# Side-chain changes in a minibinder for a VOC domain-containing protein

The target is a VOC domain-containing protein.

Target sequence: MTTIKIANAQFWVHDQDEALAFYTDKLGWEVRADVTMEAWSFRWLCVGPPGGDGPALVLMPVPRQPMLDETASAQLSDLVAKGAGGTLFLETDDCKAAYDELSARGVEFNDPPTAQPYGIDTSFRDPSGNNIRLTQVMEFDPDRG

Starting binder sequence: MTREELLAKLREKVKQMYIAYAGATDAEGEAFMRSQGGRQIFYALFMLLNNDDLEDMLRLAEQ

The two are predicted to dock like this:
Amino acid sequence: MTTIKIANAQFWVHDQDEALAFYTDKLGWEVRADVTMEAWSFRWLCVGPPGGDGPALVLMPVPRQPMLDETASAQLSDLVAKGAGGTLFLETDDCKAAYDELSARGVEFNDPPTAQPYGIDTSFRDPSGNNIRLTQVMEFDPDRG
Amino acid sequence: MTREELLAKLREKVKQMYIAYAGATDAEGEAFMRSQGGRQIFYALFMLLNNDDLEDMLRLAEQ
Repeated sequence: MTTIKIANAQFWVHDQDEALAFYTDKLGWEVRADVTMEAWSFRWLCVGPPGGDGPALVLMPVPRQPMLDETASAQLSDLVAKGAGGTLFLETDDCKAAYDELSARGVEFNDPPTAQPYGIDTSFRDPSGNNIRLTQVMEFDPDRG
Repeated sequence: MTREELLAKLREKVKQMYIAYAGATDAEGEAFMRSQGGRQIFYALFMLLNNDDLEDMLRLAEQ
């Protein structure tokens, strides 16, 4: 069978250094790529969970000219800050343990781990406002939660 | 210049910037350009730009 893989997902971020610190220092992720093309002030910055395999998350600055004009760029930046940016769905084998560990590192969760029909989950935002949902997936139970 | 010619010149500029950045040999620079990372950088920079914008990007790289 021909294989198709997701190579990367991508978030718009306000500040690449701030975002990098969040994903590495607080989430414990690794840098998968960090290459700068100086002539164009362009930094290709990718992070991902430890282990080196699977999709990377591209931390891309909010687009500016010529991709977006100043008005559109400012609008997008503001919408990301307000939570209208992307959502990354992460899985864990123990949501409560992950919540405790990440909280200790300074991650501010929107809610504590909560039972849902699909498992136990919680969520938080990165420094730019992108949404991250962390789920311990369990066998579906409509009476859970 | 055609879009193909512009992109070929820009590819060479990306390669040379990587070589300088990484302290790489020419062969290592070419390997980078063929790698997933090099292709992703190239697409991220240029894929959505029209020819006028590509010409501007080339001009910036030649400063």

All structures and binding changes here come from a model's predictions of the interface, not from measurements.

## L10->I

The binder's L10, in helix 1, rests against target W40. Can its isomer isoleucine do the same job?

Result: The change is expected to reduce affinity. I10 only grazes W40, perhaps because branching nearer the backbone shortens its reach. The starting binder remains the template, the best design so far.

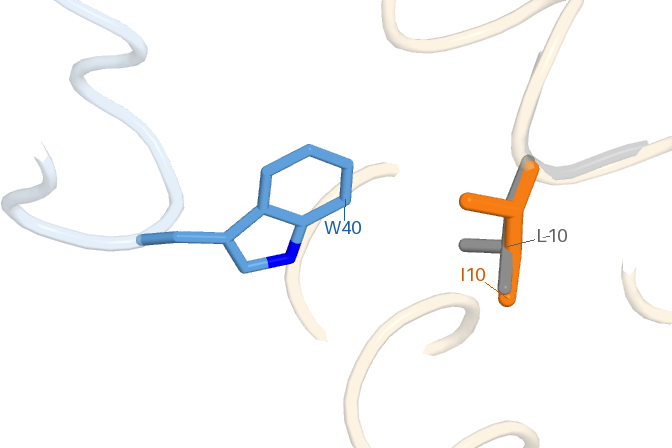
L10->I beside target W40, with the old side chain gray, the new one orange and target residues blue. Here and below, any dashes link polar atoms that lie close in one sampled model; a bond that most other predictions lack is treated as absent in the text.

## M17->Q

Also in helix 1, M17 lies against target M37, A39 and W40. What happens with a polar amide here?

Result: By the model, this design is more likely to bind, and it becomes the template. Q17 keeps the M37 and A39 contacts and hydrogen-bonds to the target backbone at E38 and A39. Those bonds probably outweigh the packing on W40 lost here and at binder L10.

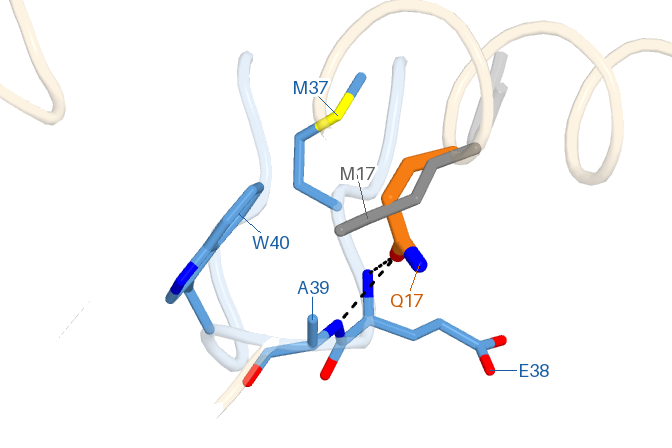
M17->Q with target M37, E38, A39 and W40.

## D53->E

D53, in the binder's helix 4, meets target P66. Does a longer acid make a difference?

Result: Predicted affinity hardly moves, so the template keeps D53. E53 only brushes P66, suggesting that little depends on this contact.

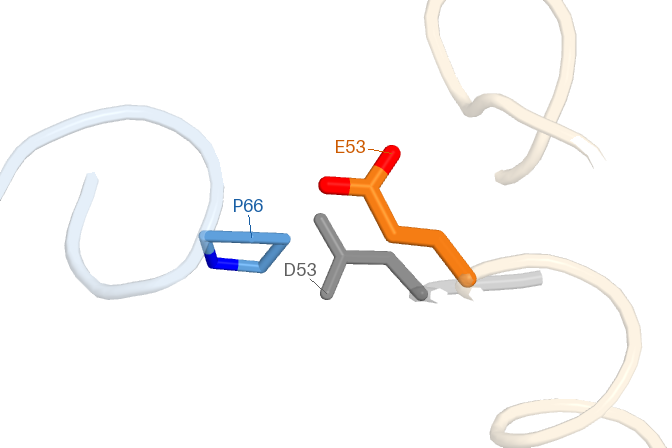
D53->E near target P66.

## F32->H

In helix 2, binder F32 makes glancing contact with target M37. How does a smaller, more polar ring fare?

Result: The model makes binding less likely, and F32 stays. H32 has no stable contact with the target. So faint a lost contact explains little, though phenylalanine may also support the binder's fold.

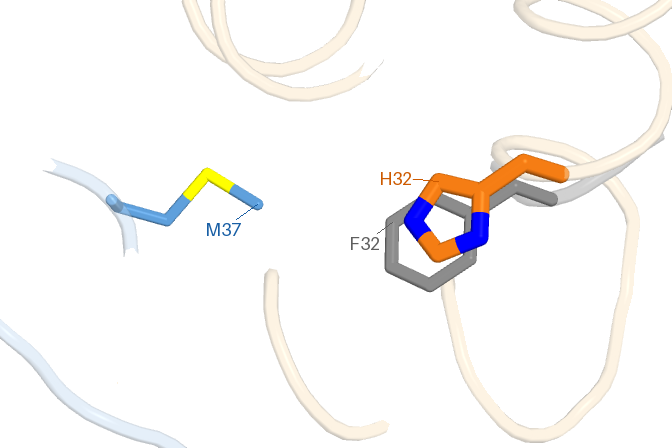
F32->H near target M37.

## L10->I, with Q17 in place

In the current template, L10 only skims target W40. Does isoleucine behave differently in this setting?

Result: Affinity is again expected to fall, so leucine remains. I10 makes no lasting target contact, and binder L45 loses its packing on W40, hinting that position 10 helps arrange other side chains.

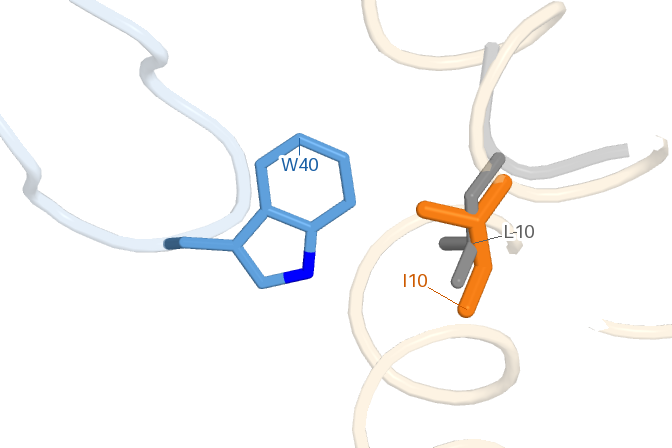
L10->I and target W40.

## K13->L

Binder K13, in helix 1, lies against target W40. What if an uncharged leucine takes its place?

Result: The design is about as likely to bind, by the model, and the template stands. L13 also packs against W40, so lysine's hydrocarbon stem may already supply what the ring needs.

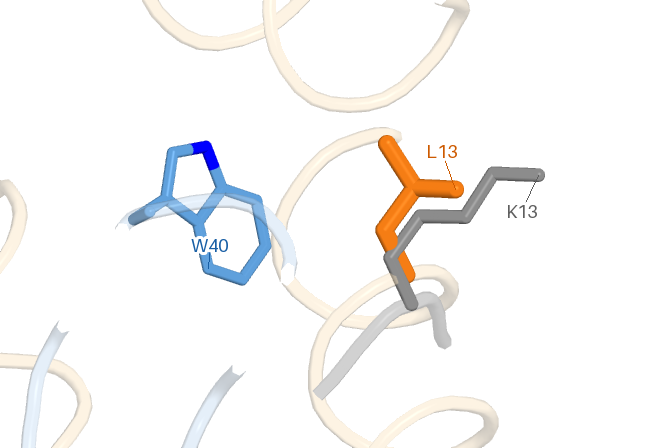
K13->L beside target W40.

## I41->N

From helix 3, binder I41 touches V35 and W44 on the target's strands. Can polar asparagine serve here?

Result: Lower affinity is predicted, and I41 is kept. N41 holds on to W44 but loses V35, which binder F32 now touches. An amide is probably a poor match for this nonpolar patch.

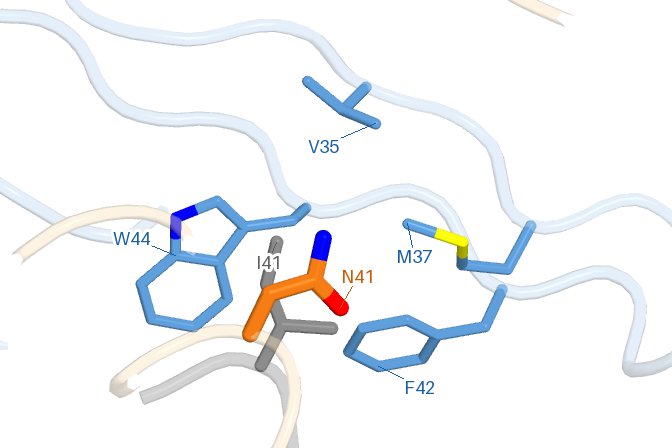
I41->N among target V35, M37, F42 and W44.

## G37->D

The binder's G37, in helix 3, has no consistent contact with the target. What does adding an acidic side chain do?

Result: It is expected to enhance affinity greatly, and D37 joins the template. The aspartate packs against target W44 and hydrogen-bonds to it, plausibly through the indole NH. Binder F32 gains contact with target V35 and binder I41 with target M37, while binder A44 leaves W44. The new polar anchor is the likeliest source of the gain.

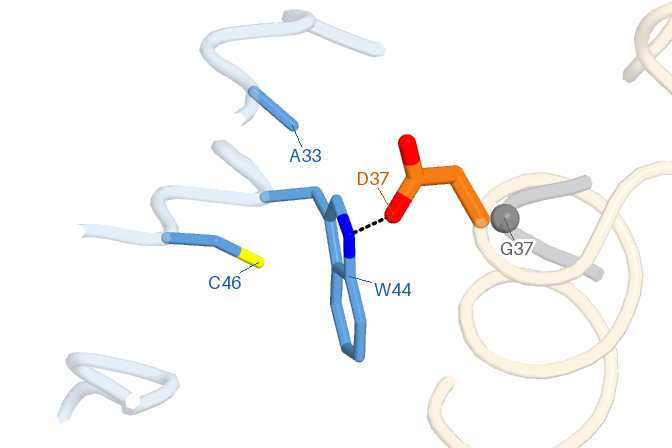
G37->D with target A33, W44 and C46.

## F46->V

F46, in binder helix 3, presses against target W40. Is a compact valine enough?

Result: This design is less likely to bind, by the model, so F46 remains. V46 has no persistent target contact, presumably because it is too short to reach the tryptophan.

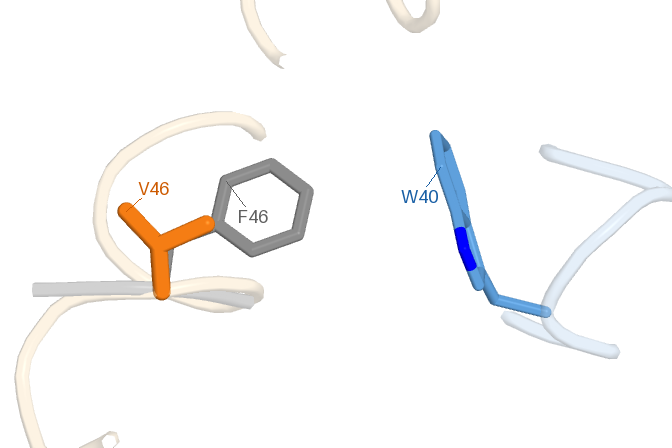
F46->V near target W40.

## M57->L

In helix 4, binder M57 packs against target W40 and hydrogen-bonds to it through its own backbone. How does leucine compare?

Result: Expected affinity is much the same, and the template keeps methionine. L57 preserves both interactions, which may be why it is tolerated even though binder F32 and I41 lose their packing on target M37.

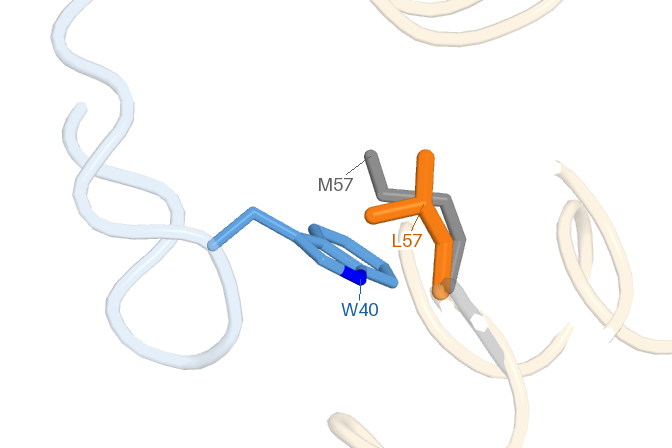
M57->L beside target W40.

## L48->E

L48 sits in a binder loop, touching target M67. What follows from putting a charge there?

Result: The model sees little difference in binding, and the template is unchanged. E48 makes no regular target contact, so the packing on M67 appears dispensable.

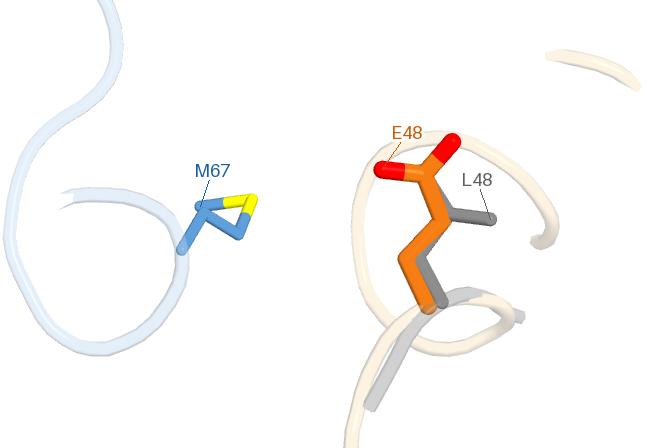
L48->E near target M67.

## Y18->K/D53->L/A61->I

Binder Y18, in helix 1, touches target V35. In helix 4, D53 and A61 touch target P66 and W40, respectively. How does a lysine combine with a pair of aliphatic side chains?

Result: Together they are expected to reduce affinity sharply, and none is kept. L53 still meets P66 and I61 adds target A39, but K18 scarcely reaches V35. Binder Y21 also loses its hydrogen bond to the backbone of target D34 and its packing on V35 and T36. Helix 1 may be loosening from that strand, though no single change can be blamed.

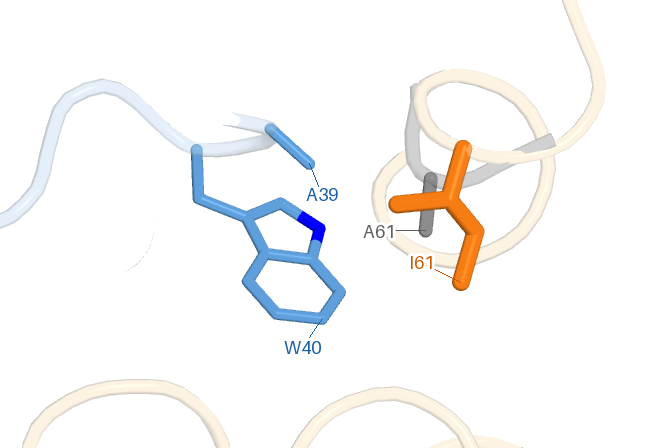
A61->I with target A39 and W40.

## K13->F/Q17->H/I41->S

Binder K13 touches target W40, Q17 bonds to the target's E38 and A39 backbone, and I41 now contacts target V35, M37, F42 and W44. What do rings in helix 1 and a serine in helix 3 bring?

Result: Binding becomes less likely, by the model, and the template holds. F13 stays on W40. H17 gains W40 and still bonds to A39, but not E38, while S41 retains only W44. The losses at 17 or 41 could be responsible, but their effects cannot be separated.

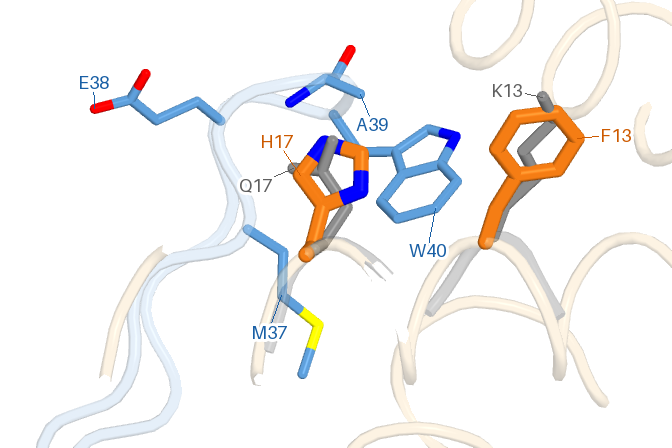
Q17->H and K13->F with target M37, E38, A39 and W40.

## Q17->Y

Besides bonding to the target backbone, binder Q17 packs against target M37 and A39. Can tyrosine fill this role?

Result: A large drop in affinity is predicted, so Q17 stays. Y17 keeps the packing but loses the hydrogen bonds, and binder Y21 slips off target T36. The rigid ring probably cannot place its hydroxyl where glutamine places its amide.

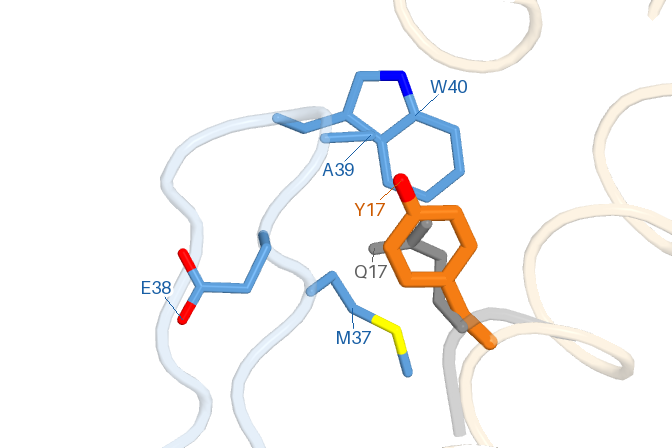
Q17->Y with target M37, E38, A39 and W40.

## A44->G

The binder's A44, in helix 3, sits against target F42. Does its methyl group matter?

Result: Removing it is expected to reduce affinity, and alanine is retained. G44 loses F42 and only grazes target M67. Glycine may also make the helix less stable.

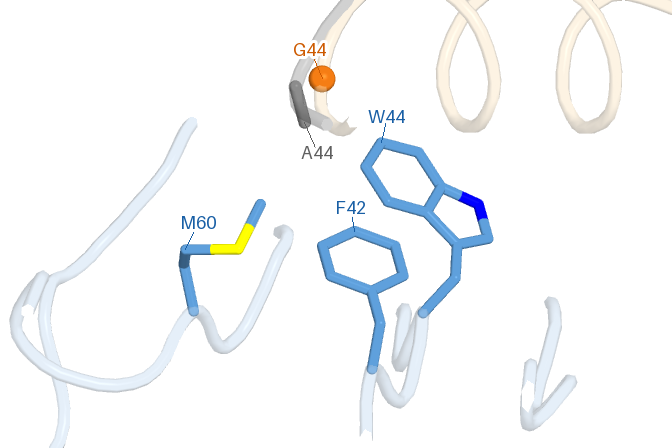
A44->G near target F42, W44 and M60.

## I41->W

Binder I41 nestles among target V35, M37, F42 and W44. How does this patch take a much larger hydrophobic residue?

Result: By the model, the design is far less likely to bind, and I41 remains. W41 reaches target W40 but gives up V35. Binder Q17, A44 and L48 lose their packing on target M37, F42 and M67, respectively, suggesting that the bulky ring pries neighboring contacts apart.

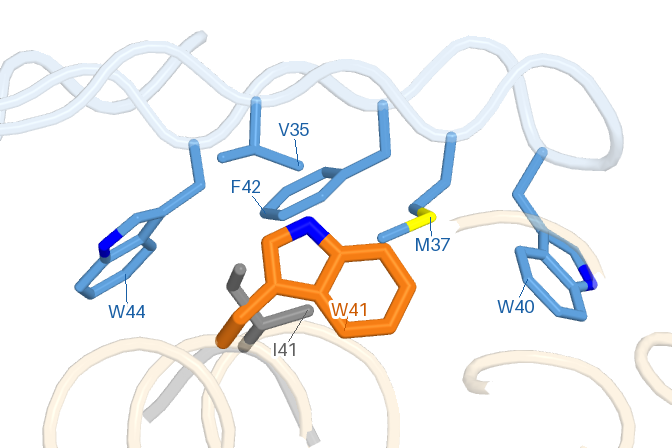
I41->W among target V35, M37, W40, F42 and W44.

## V14->F

In helix 1, binder V14 contacts target M37 and W40. What does an aromatic ring do here?

Result: Predicted affinity is essentially level, leaving the template as it is. F14 touches the same residues. Binder Y18 and L45 gain target M37 as Q17 loses it, and binder F32 leaves target V35, so the shifts may cancel out.

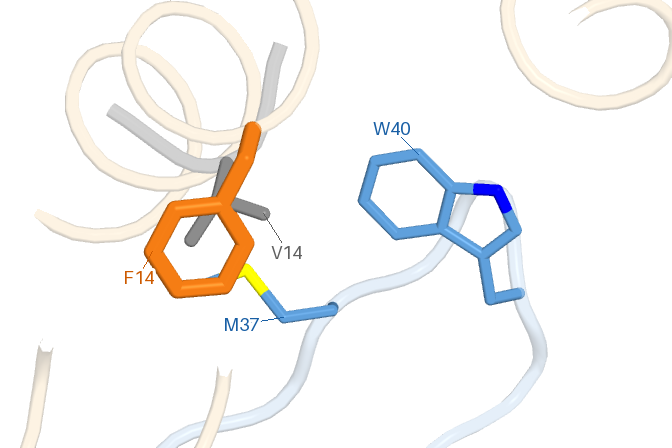
V14->F beside target M37 and W40.

## V14->M/Y21->F/L60->K

Binder V14 touches target M37 and W40, and L60, in helix 4, also meets W40. Binder Y21, in helix 1, lies along target D34, V35 and T36, hydrogen-bonding to the D34 backbone. What happens when all three change?

Result: The combination is expected to enhance affinity and becomes the template. M14 and K60 keep their predecessors' partners, F21 holds V35 and T36 but loses D34, and binder Q17 no longer packs against target M37. These contacts do not explain the gain. Flexible methionine might fit more snugly, but no change can be credited alone.

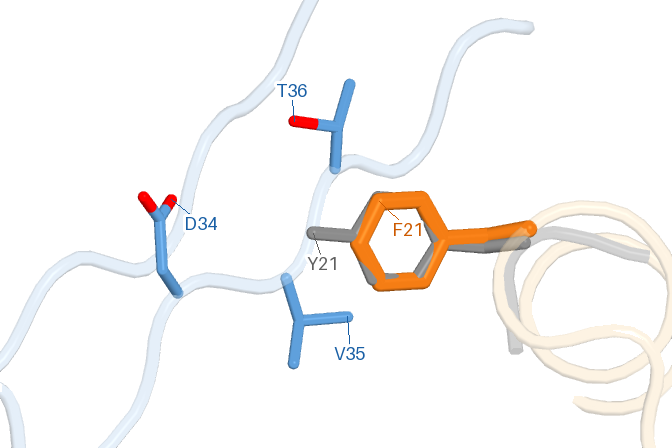
Y21->F along target D34, V35 and T36.

## What this target wants from a binder

The best design carries V14->M/M17->Q/Y21->F/G37->D/L60->K and, by the model, is far more likely to bind than the starting binder.

Final binder sequence: MTREELLAKLREKMKQQYIAFAGATDAEGEAFMRSQDGRQIFYALFMLLNNDDLEDMLRKAEQ

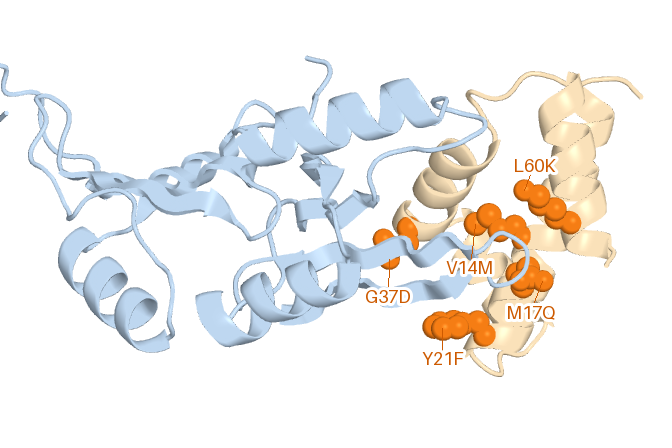
The final complex, with the target pale blue, the binder pale orange and side chains that differ from the start as orange spheres.

The predictions favor a largely nonpolar interface with well-placed polar anchors: binder Q17 bonding to the target's E38 and A39 backbone, and binder D37 bonding to target W44. They favor a medium-sized hydrophobic residue, isoleucine, at binder position 41, alanine at 44 against target F42, and phenylalanine at 32 and 46.

Target W40 is surrounded by binder positions 13, 14, 45, 46, 57, 60 and 61. Of these, 13, 14 and 57 accept other side chains that offer nonpolar surface. Aromatic residues at binder 18 and 21 cover target V35, though the evidence for them comes only from combined changes. Contacts with target P66 and M67 seem to matter less.

The model disfavors polar or oversized residues at binder position 41, tyrosine at 17, isoleucine at 10, histidine at 32, and trimming the side chains at 44 or 46.